Designing an antibody Fv against a bacterial DUF3782 protein

The target was a bacterial DUF3782 domain-containing protein, possibly a single domain of it. Its site combined the N-terminal segment, hydrophobic strand residues and neighbouring loops.

Target sequence: MVVNGKEAIAIEVKSKLSQDDVDEHLERLGKFKRLLPRYQSFNLLGAVAAMVIPGDVARYAYRKGLFVIAQSGEDLVILNDGKFKPQAW

Starting Fv: VH: QVQLVESGPGLVQPSQSLSITCTVSGFNIQLYYSHWVRQSPGKGLEWLGVILVSGSTNYNAAFISRLSITKDNSKSQVFFKMNSLQPNDTAVYYCDRRHLLMPTAVYWGQGTLVTVSA VL: DVLMTQSPLSLPVSLGDQASISCRSSQTLLDVDGDNYLEWYLQKPGQSPKLLIYKGSNLYYGVPDRFSGSGSGTDFTLKISRVEAEDLGVYYCFQSLHSTDTFGGGTKLEIK

This is the structural model for those sequences.
């Protein structure tokens, strides 16, 4: 969980991302504010991050409104293009 | 080679609208949020508003009726619009860029002077 | 709105002196995660503000370690252990926890 005082981002991190990982993260995002009421006033964003992200899984996560972050060595790369519109939870 | 440039009109007549574009080169602004700040002559820094990563905005209450901040991530641009300008709105206007995940990624523009004729 | 009060308004020093600047907020800046949303900026004449300290006590990248930030909640202090000529200018505190953000009124650090 990363926050800037007004909005928060919940990041699911895996070595290799599967569609099941994405679905489980989406379910947790849907419950997040109910389970942690102290974040009720925040805009909640979601992301998935992994070293290996199959193309179909990346597209699925994109369509669900998640940021998709790949690790390349020591660098992090955001795979979403400029047309991406994140889902708020 | 990150560059952040505010582009505005310079001189504005009373009651007209101010539009400033904050353009970023050298990086994708997907995970950035931007504050807008001004400094009137002889005064300190005054926060005007913020556009968040989510696209949500918060505005200084004194400006909320006449201020609009929007963005276009595909163009790496943030847009600032303020209506009904008066001479006391004369100031240097700044935008900044802040990364949601990396607190060390904070960038300020040079500022653009906007003068509202008396 | 959160009122941010800085003191002193002007701080004359000799080079090499220690300097201390206070910032008080009318509401807590400590969030639910235990972070203080308080920043310190230096603005030199004709320049944009430059970030020195974030989250109350963390040095921003490239800032000399003669700068330090302390405090929590409503009372914060910026210290400079040995003032150098490049440190002169106006210092601002800034809060970003609440729905509207607020700068302090500024403290001018100047040579005696």
């Amino acid at each position: 969980m990363v926050v800037n005082g007004k909005e928060a981002i919940a990041i699911e991190v895996k070595s290799k991302l599967s569609q099941d990982d994405v679905d489980e993260h989406l379910e947790r995002l849907g419950k997040f504010k109910r389970l942690l009421p102290r974040y009720q006033s925040f805009n909640l964003l979601g992301a998935v991050a992994a070293m290996v992200i199959p193309g179909d899984v990346a597209r699925y996560a994109y369509r669900k409104g998640l940021f998709v972050i790949a690790q390349s060595g020591e660098d992090l790369v955001i795979l979403n293009d400029g047309k991406f519109k994140p889902q708020a939870w | 080679q990150v560059q952040l440039v505010e582009s505005g009109p310079g001189l504005v007549q009373p009651s007209q609208s101010l539009s400033i574009t904050c353009t970023v080169s050298g990086f994708n602004i997907q995970l950035y949020y931007s504050h807008w700040v001004r400094q009137s002559p002889g005064k300190g820094l005054e926060w005007l508003g913020v556009i968040l990563v989510s696209g949500s905005t918060n505005y200084n209450a004194a400006f909320i009726s006449r201020l609009s901040i929007t963005k276009d991530n595909s163009k790496s641009q943030v847009f600032f619009k303020m209506n009904s300008l008066q001479p006391n709105d004369t100031a240097v206007y700044y935008c900044d860029r802040r990364h949601l995940l990396m607190p060390t990624a904070v960038y300020w523009g040079q500022g653009t002077l906007v003068t509202v004729s008396a | 709105d959160v009122l941010m009060t800085q003191s002193p308004l002007s701080l004359p020093v000799s080079l090499g002196d220690q300097a201390s600047i206070s910032c008080r907020s009318s509401q807590t800046l400590l969030d639910v995660d235990g972070d203080n949303y308080l920043e310190w900026y230096l603005q030199k004449p004709g320049q944009s503000p430059k970030l020195l300290i974030y989250k109350g006590s963390n040095l921003y990248y490239g800032v000399p370690d003669r700068f330090s930030g302390s405090g929590s909640g409503t009372d914060f202090t910026l210290k400079i252990s040995r003032v150098e000529a490049e440190d002169l200018g106006v210092y601002y505190c800034f809060q970003s926890l609440h729905s509207t953000d607020t700068f302090g009124g500024g403290t001018k650090l100047e040579i005696k």

All structures and binding outcomes here came from computational prediction, not from measurement. Binder residues are marked HC (heavy chain) or LC (light chain) and numbered sequentially along each chain; unmarked residues belong to the target. Each mutant was made from, and compared with, the best design so far, called the working design.

With HC L52->D, the complex seemed far more loosely bound in the model. The leucine, in CDR-H2, had rested against target K6 and E7, whereas the mutant had no reliable pose. Aspartate probably failed because it removed nonpolar surface and placed a negative charge beside E7.

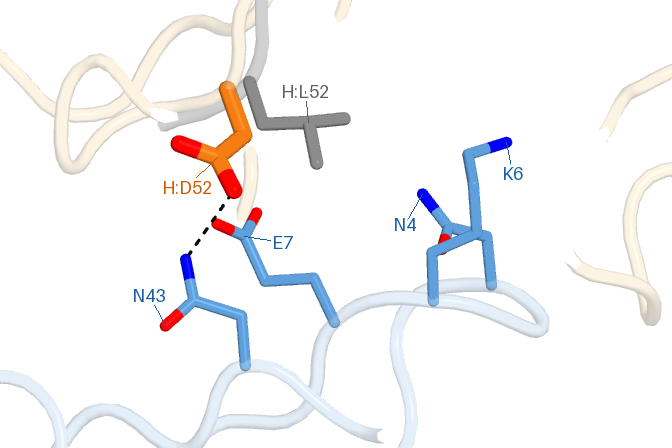
HC L52->D near target N4, K6, E7 and N43, with the old side chain gray, the new one orange and target residues blue. Throughout, dashed lines are the polar contacts of just the one model drawn; only those that persist from model to model count as bonds in the text.

In the mutant HC Y33->A with HC L101->A, predicted binding was greatly diminished. The CDR-H1 tyrosine had covered N4, and the CDR-H3 leucine had met hydrophobic V2 and I11. The complex could no longer be placed with confidence. Alanine likely left gaps, although the two losses could not be weighed separately.

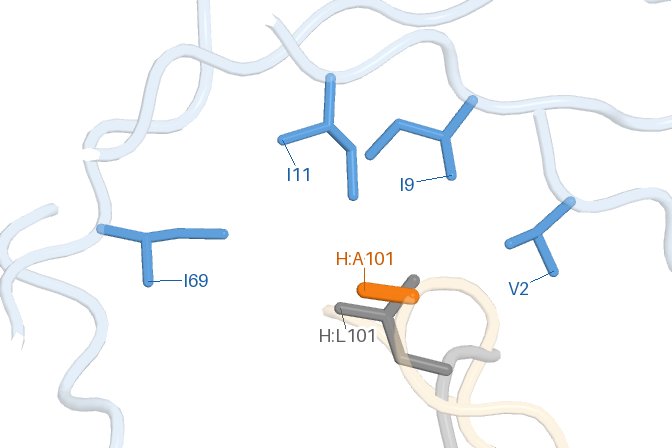
HC L101->A near target V2, I9, I11 and I69.

The HC S56->H and HC L100->W mutant was expected to bind much less avidly than the working design. The CDR-H2 serine had hydrogen-bonded to N43, and the CDR-H3 leucine had lain against N4 and I9. No dependable pose emerged, perhaps because one or both rings crowded the interface.

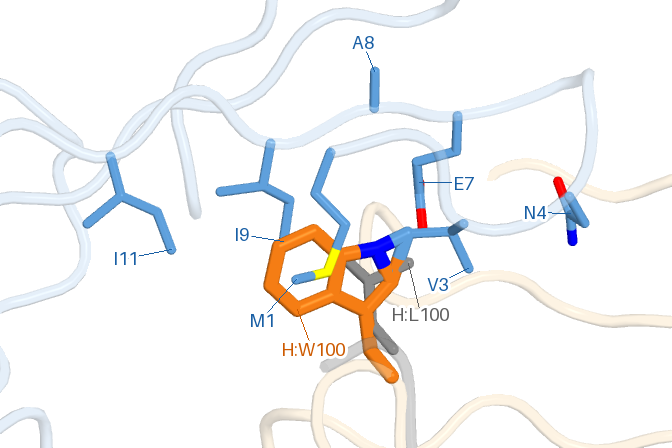
HC L100->W near target M1, V3, N4, E7, A8, I9 and I11.

With HC L100->M and LC V32->Y, the modelled complex seemed more tightly bound. Methionine lay along E7, A8 and I9, where leucine had met N4 and I9, so a flexible, unbranched chain may have followed the strand better. In CDR-L1, tyrosine kept the valine's contact with R38 but not Y39, and LC D33 lost its hydrogen bond to Y39. Neither edit could be credited alone, and both entered the working design.

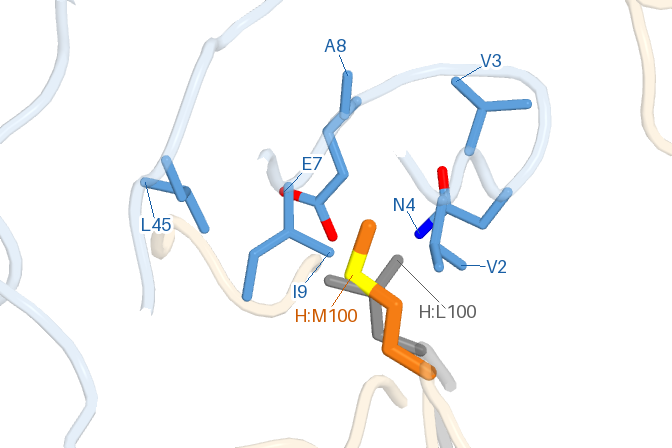
HC L100->M near target V2, V3, N4, E7, A8, I9 and L45.

For HC S54->L with HC S56->D, computed binding was diminished. Leucine kept the CDR-H2 backbone hydrogen bond to E7 and reached P86, but could not reproduce the serine's side-chain bonds to E7 and N43. Aspartate still bonded to N43, while HC V53 lost F67. The added packing apparently did not repay the lost polar bonds.

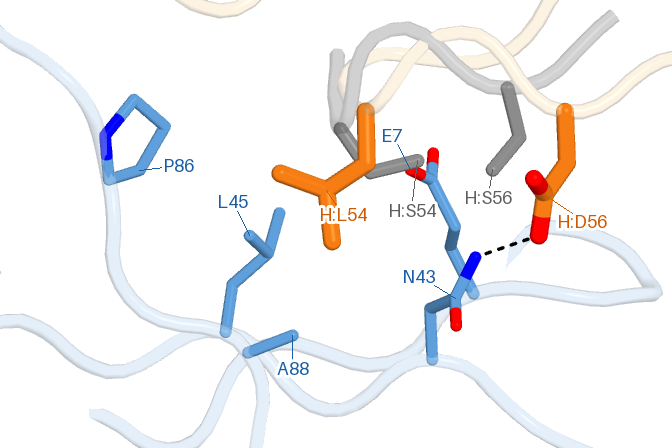
HC S54->L and HC S56->D near target E7, N43, L45, P86 and A88.

The HC Q30->R mutant was predicted to bind far less avidly. This CDR-H1 glutamine had lain against F67, I78 and F84 and hydrogen-bonded to the D81 backbone. Arginine only grazed I78, and HC N28 lost its bond to the N80 backbone. A long, charged side chain presumably suited this hydrophobic patch poorly.

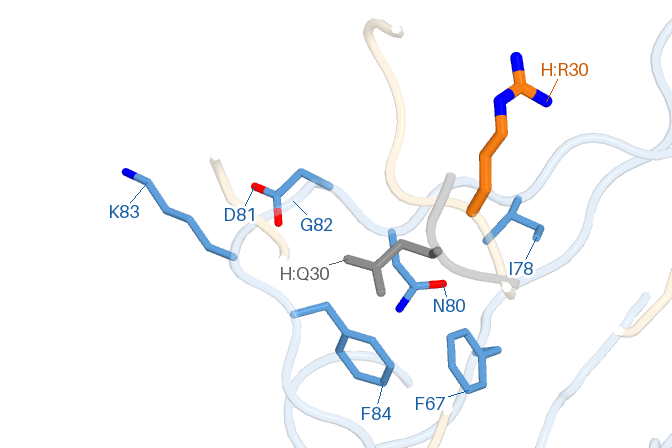
HC Q30->R near target F67, I78, N80, D81, G82, K83 and F84.

With LC D31->E and LC Y37->E, both in CDR-L1, the predicted complex seemed looser. The aspartate had made no lasting contact, and its replacement merely brushed G5. The tyrosine had covered N4 and G5, which glutamate did not. Losing a flat ring against this loop was the likelier cause.

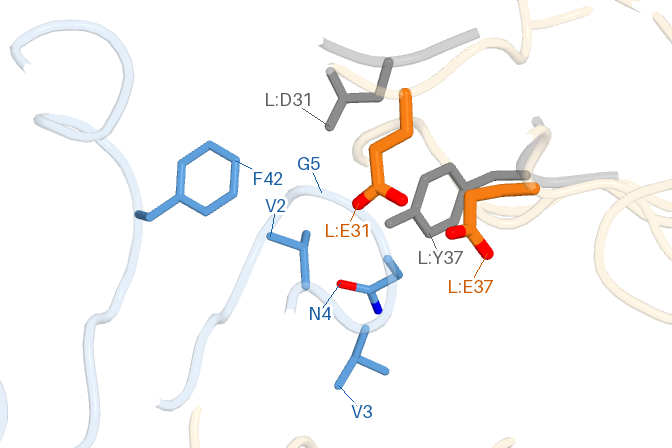
LC Y37->E and LC D31->E near target V2, V3, N4, G5 and F42.

In the mutant HC M100->F with LC Y32->G, modelled binding was reduced. Phenylalanine kept the methionine's partners and added V3 and N4. Glycine gave up most of the tyrosine's contact with R38, although LC D33 formed a salt bridge there. The lost tyrosine packing may have outweighed these gains, or the rigid phenylalanine may have fitted less comfortably.

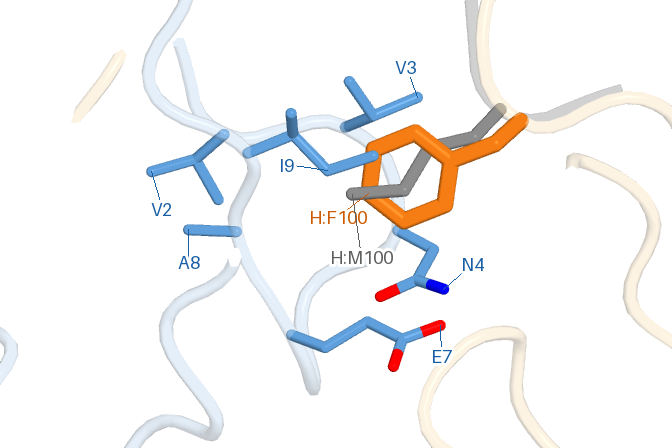
HC M100->F near target V2, V3, N4, E7, A8 and I9.

The LC K55->F mutant was expected to bind less avidly than the working design. Neither residue at this CDR-L2 position touched the target consistently, so the contacts did not explain the result.

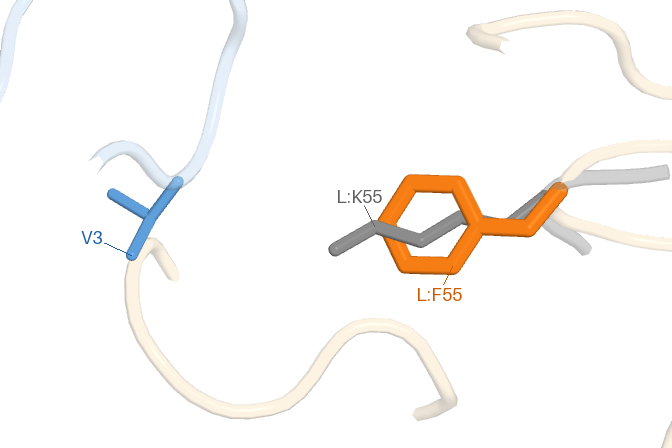
LC K55->F near target V3.

With HC L52->V, the complex seemed much more loosely bound in the model, and its pose became uncertain. Valine was still hydrophobic, but shorter and branched close to the backbone. It probably could not reach across K6 and E7 as leucine had, suggesting that nonpolar character alone was insufficient here.

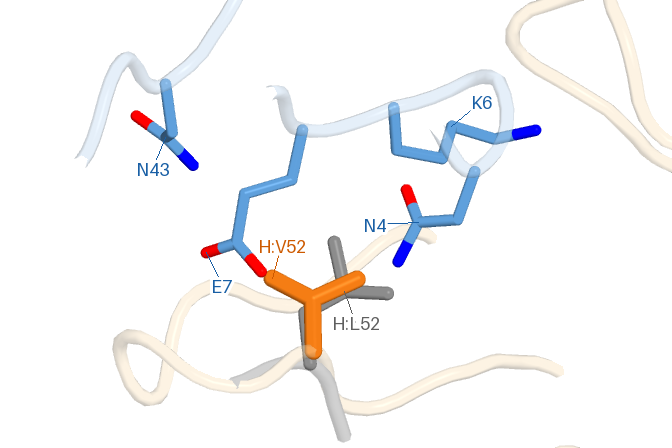
HC L52->V near target N4, K6, E7 and N43.

For LC Y37->F, predicted binding was enhanced. Phenylalanine covered N4 and G5 just as tyrosine had, and LC D33 regained its hydrogen bond to Y39. The ring appeared to be the useful part, and removing the hydroxyl may have spared the cost of burying a polar group. This edit joined the working design.

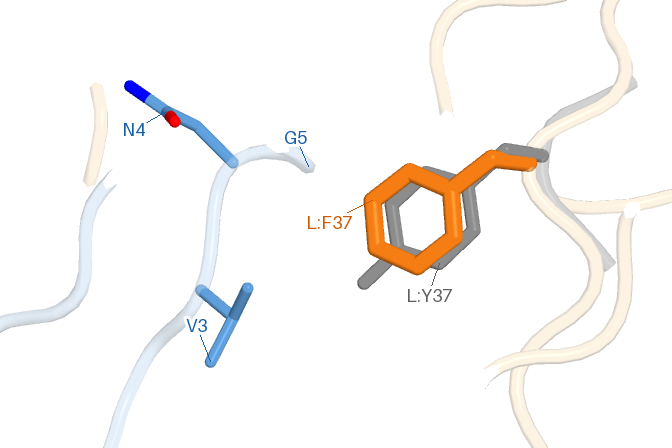
LC Y37->F near target V3, N4 and G5.

The HC Y33->L and LC S99->T mutant was predicted to bind less avidly. Leucine still met N4, and threonine in CDR-L3 skimmed K6 as serine had. Nearby, HC Q30 lost F67 but bonded to the N80 backbone, and HC L31 reached I69. These mixed changes gave no clear explanation, although a flat ring may have suited the N4 amide better.

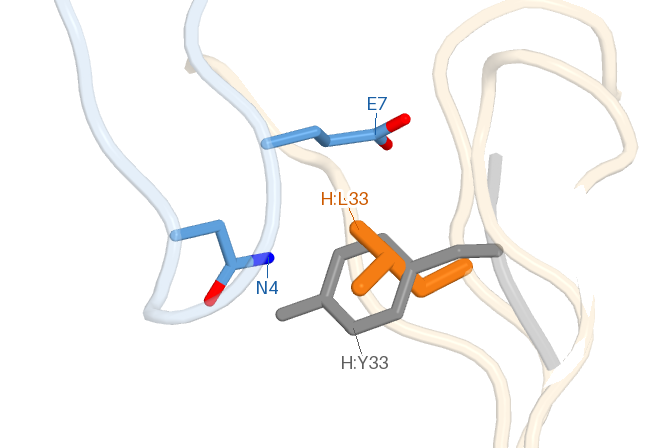
HC Y33->L near target N4 and E7.

With HC Q30->V and LC D33->Q, the modelled complex seemed more tightly bound. Valine kept only F67 among the glutamine's partners. In CDR-L1, the new glutamine traded the aspartate's salt bridge with R38 and hydrogen bond to Y39 for a bond to the M1 backbone. LC Y32 gained Y39, and LC F37 gained V3. A compact nonpolar residue on F67, better-seated LC rings, or both could have helped. The pair was carried into the working design.

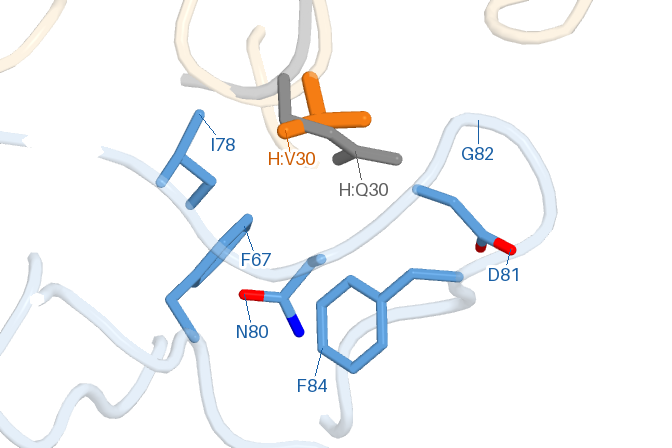
HC Q30->V near target F67, I78, N80, D81, G82 and F84.

In the mutant HC L52->K with LC S96->W, computed binding fell sharply. Lysine touched E7 but lost the leucine's contact with K6, whose like charge may have repelled it. In CDR-L3, the serine's backbone bond to K6 gave way to tryptophan bonding and packing with N4. HC S56 also lost N43. Both edits thus loosened the hold on K6, a plausible cause.

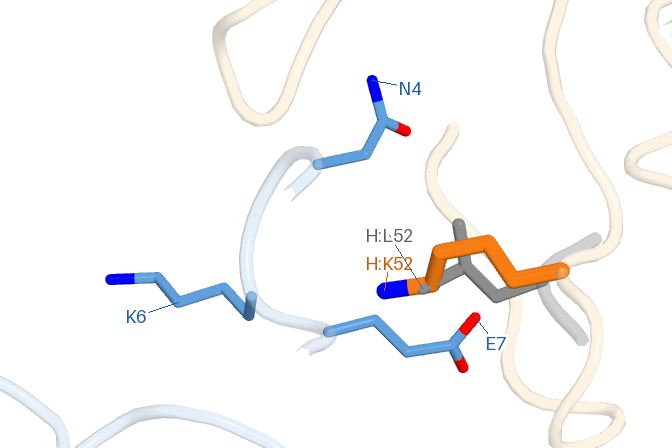
HC L52->K near target N4, K6 and E7.

The HC S54->W and LC Y32->F mutant was expected to bind far less avidly. Tryptophan spread onto P86 and A88 but, like leucine earlier, sacrificed the serine's side-chain bonds to E7 and N43. Phenylalanine kept R38 and Y39 and added F42, while LC Q33 lost M1. The recurring loss pointed to the serine hydroxyl, though no mutant isolated it.

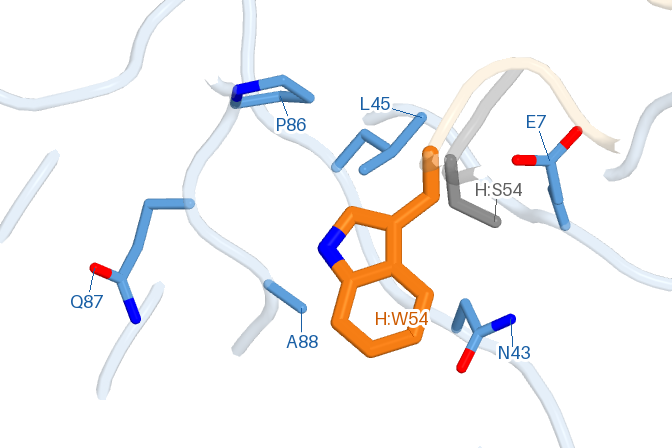
HC S54->W near target E7, N43, L45, P86, Q87 and A88.

With HC L31->W, the predicted complex seemed far looser. In CDR-H1, tryptophan added I9 and I69 to the leucine's partners, F67 and I78. However, HC N28 lost I78, HC S54 lost its packing on L45, and HC L101 lost I11. The large ring probably wedged the neighbouring loops out of place, a reminder that a side chain can gain contacts at the interface's expense.

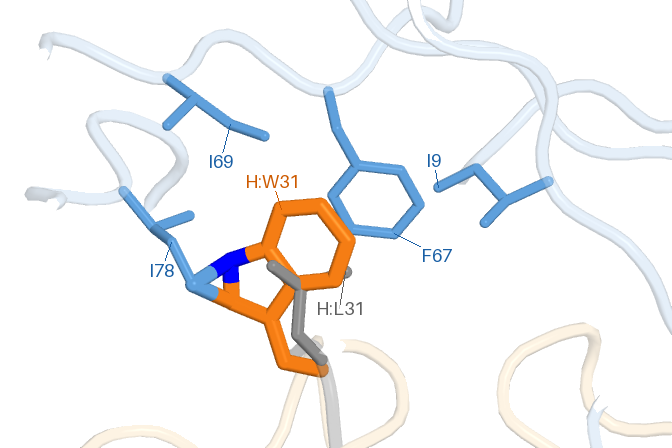
HC L31->W near target I9, F67, I69 and I78.

For HC V50->I with HC L52->F, predicted binding was roughly preserved. Both CDR-H2 residues left K6: isoleucine just brushed N4, and phenylalanine lay against N4 and E7. LC S96 lost its bond to K6 and LC F37 lost N4 and G5, but new HC packing on V2, I69 and L76 may have compensated. The working design stayed unchanged.

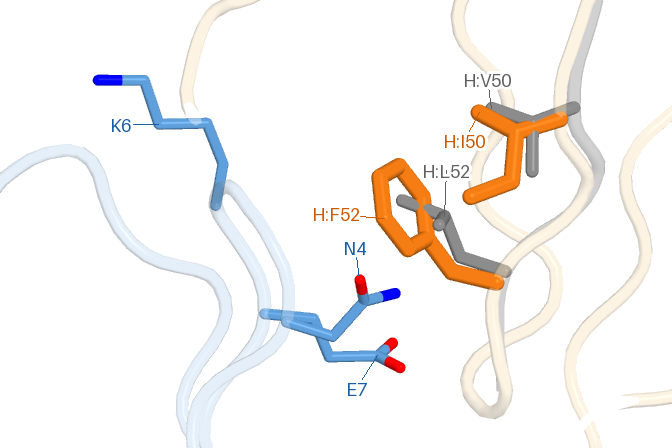
HC L52->F and HC V50->I near target N4, K6 and E7.

The best design overall therefore carried HC Q30->V, HC L100->M, LC V32->Y, LC D33->Q and LC Y37->F. It was predicted to bind far better than the starting Fv, with a confidently modelled interface.

Final Fv: VH: QVQLVESGPGLVQPSQSLSITCTVSGFNIVLYYSHWVRQSPGKGLEWLGVILVSGSTNYNAAFISRLSITKDNSKSQVFFKMNSLQPNDTAVYYCDRRHMLMPTAVYWGQGTLVTVSA VL: DVLMTQSPLSLPVSLGDQASISCRSSQTLLDYQGDNFLEWYLQKPGQSPKLLIYKGSNLYYGVPDRFSGSGSGTDFTLKISRVEAEDLGVYYCFQSLHSTDTFGGGTKLEIK

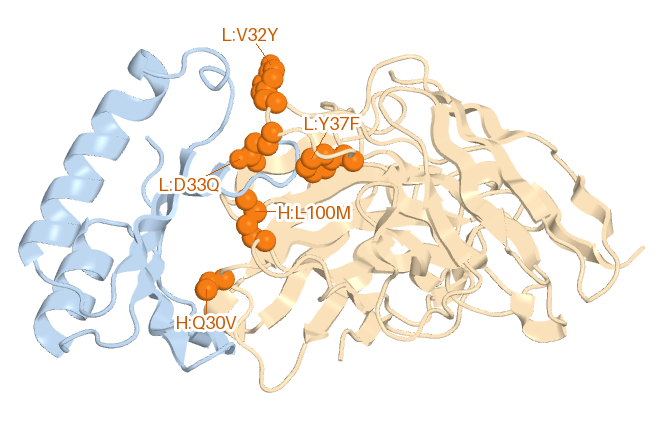
The final complex, with the target pale blue, the binder pale orange and side chains that differ from the start as orange spheres.

The predictions favored a binder that enclosed the target's N-terminal segment. HC M100 followed V3 through I9, HC L101 met V2 and I11, and rings at HC 33 and LC 37 covered N4. Target K6 was held by HC packing, backbone bonds from LC S96 and LC H98, and a salt bridge with LC D101. HC 52 appeared to need a sizeable nonpolar residue, leucine or possibly phenylalanine, while serines at HC 54 and HC 56 supplied hydrogen bonds around E7 and N43. The F67 and I78 patch favored modest aliphatic residues at HC 30 and HC 31. At the edge, the favored combination placed LC Y32 against R38 and Y39, and LC Q33 at M1.

The predictions disfavored short or charged residues at HC 52, arginine at HC 30 and tryptophan at HC 31. Paired edits also cautioned against bulk at HC 54, tryptophan at HC 100, glutamate at LC 37, and trimming HC Y33 and HC L101 to alanine.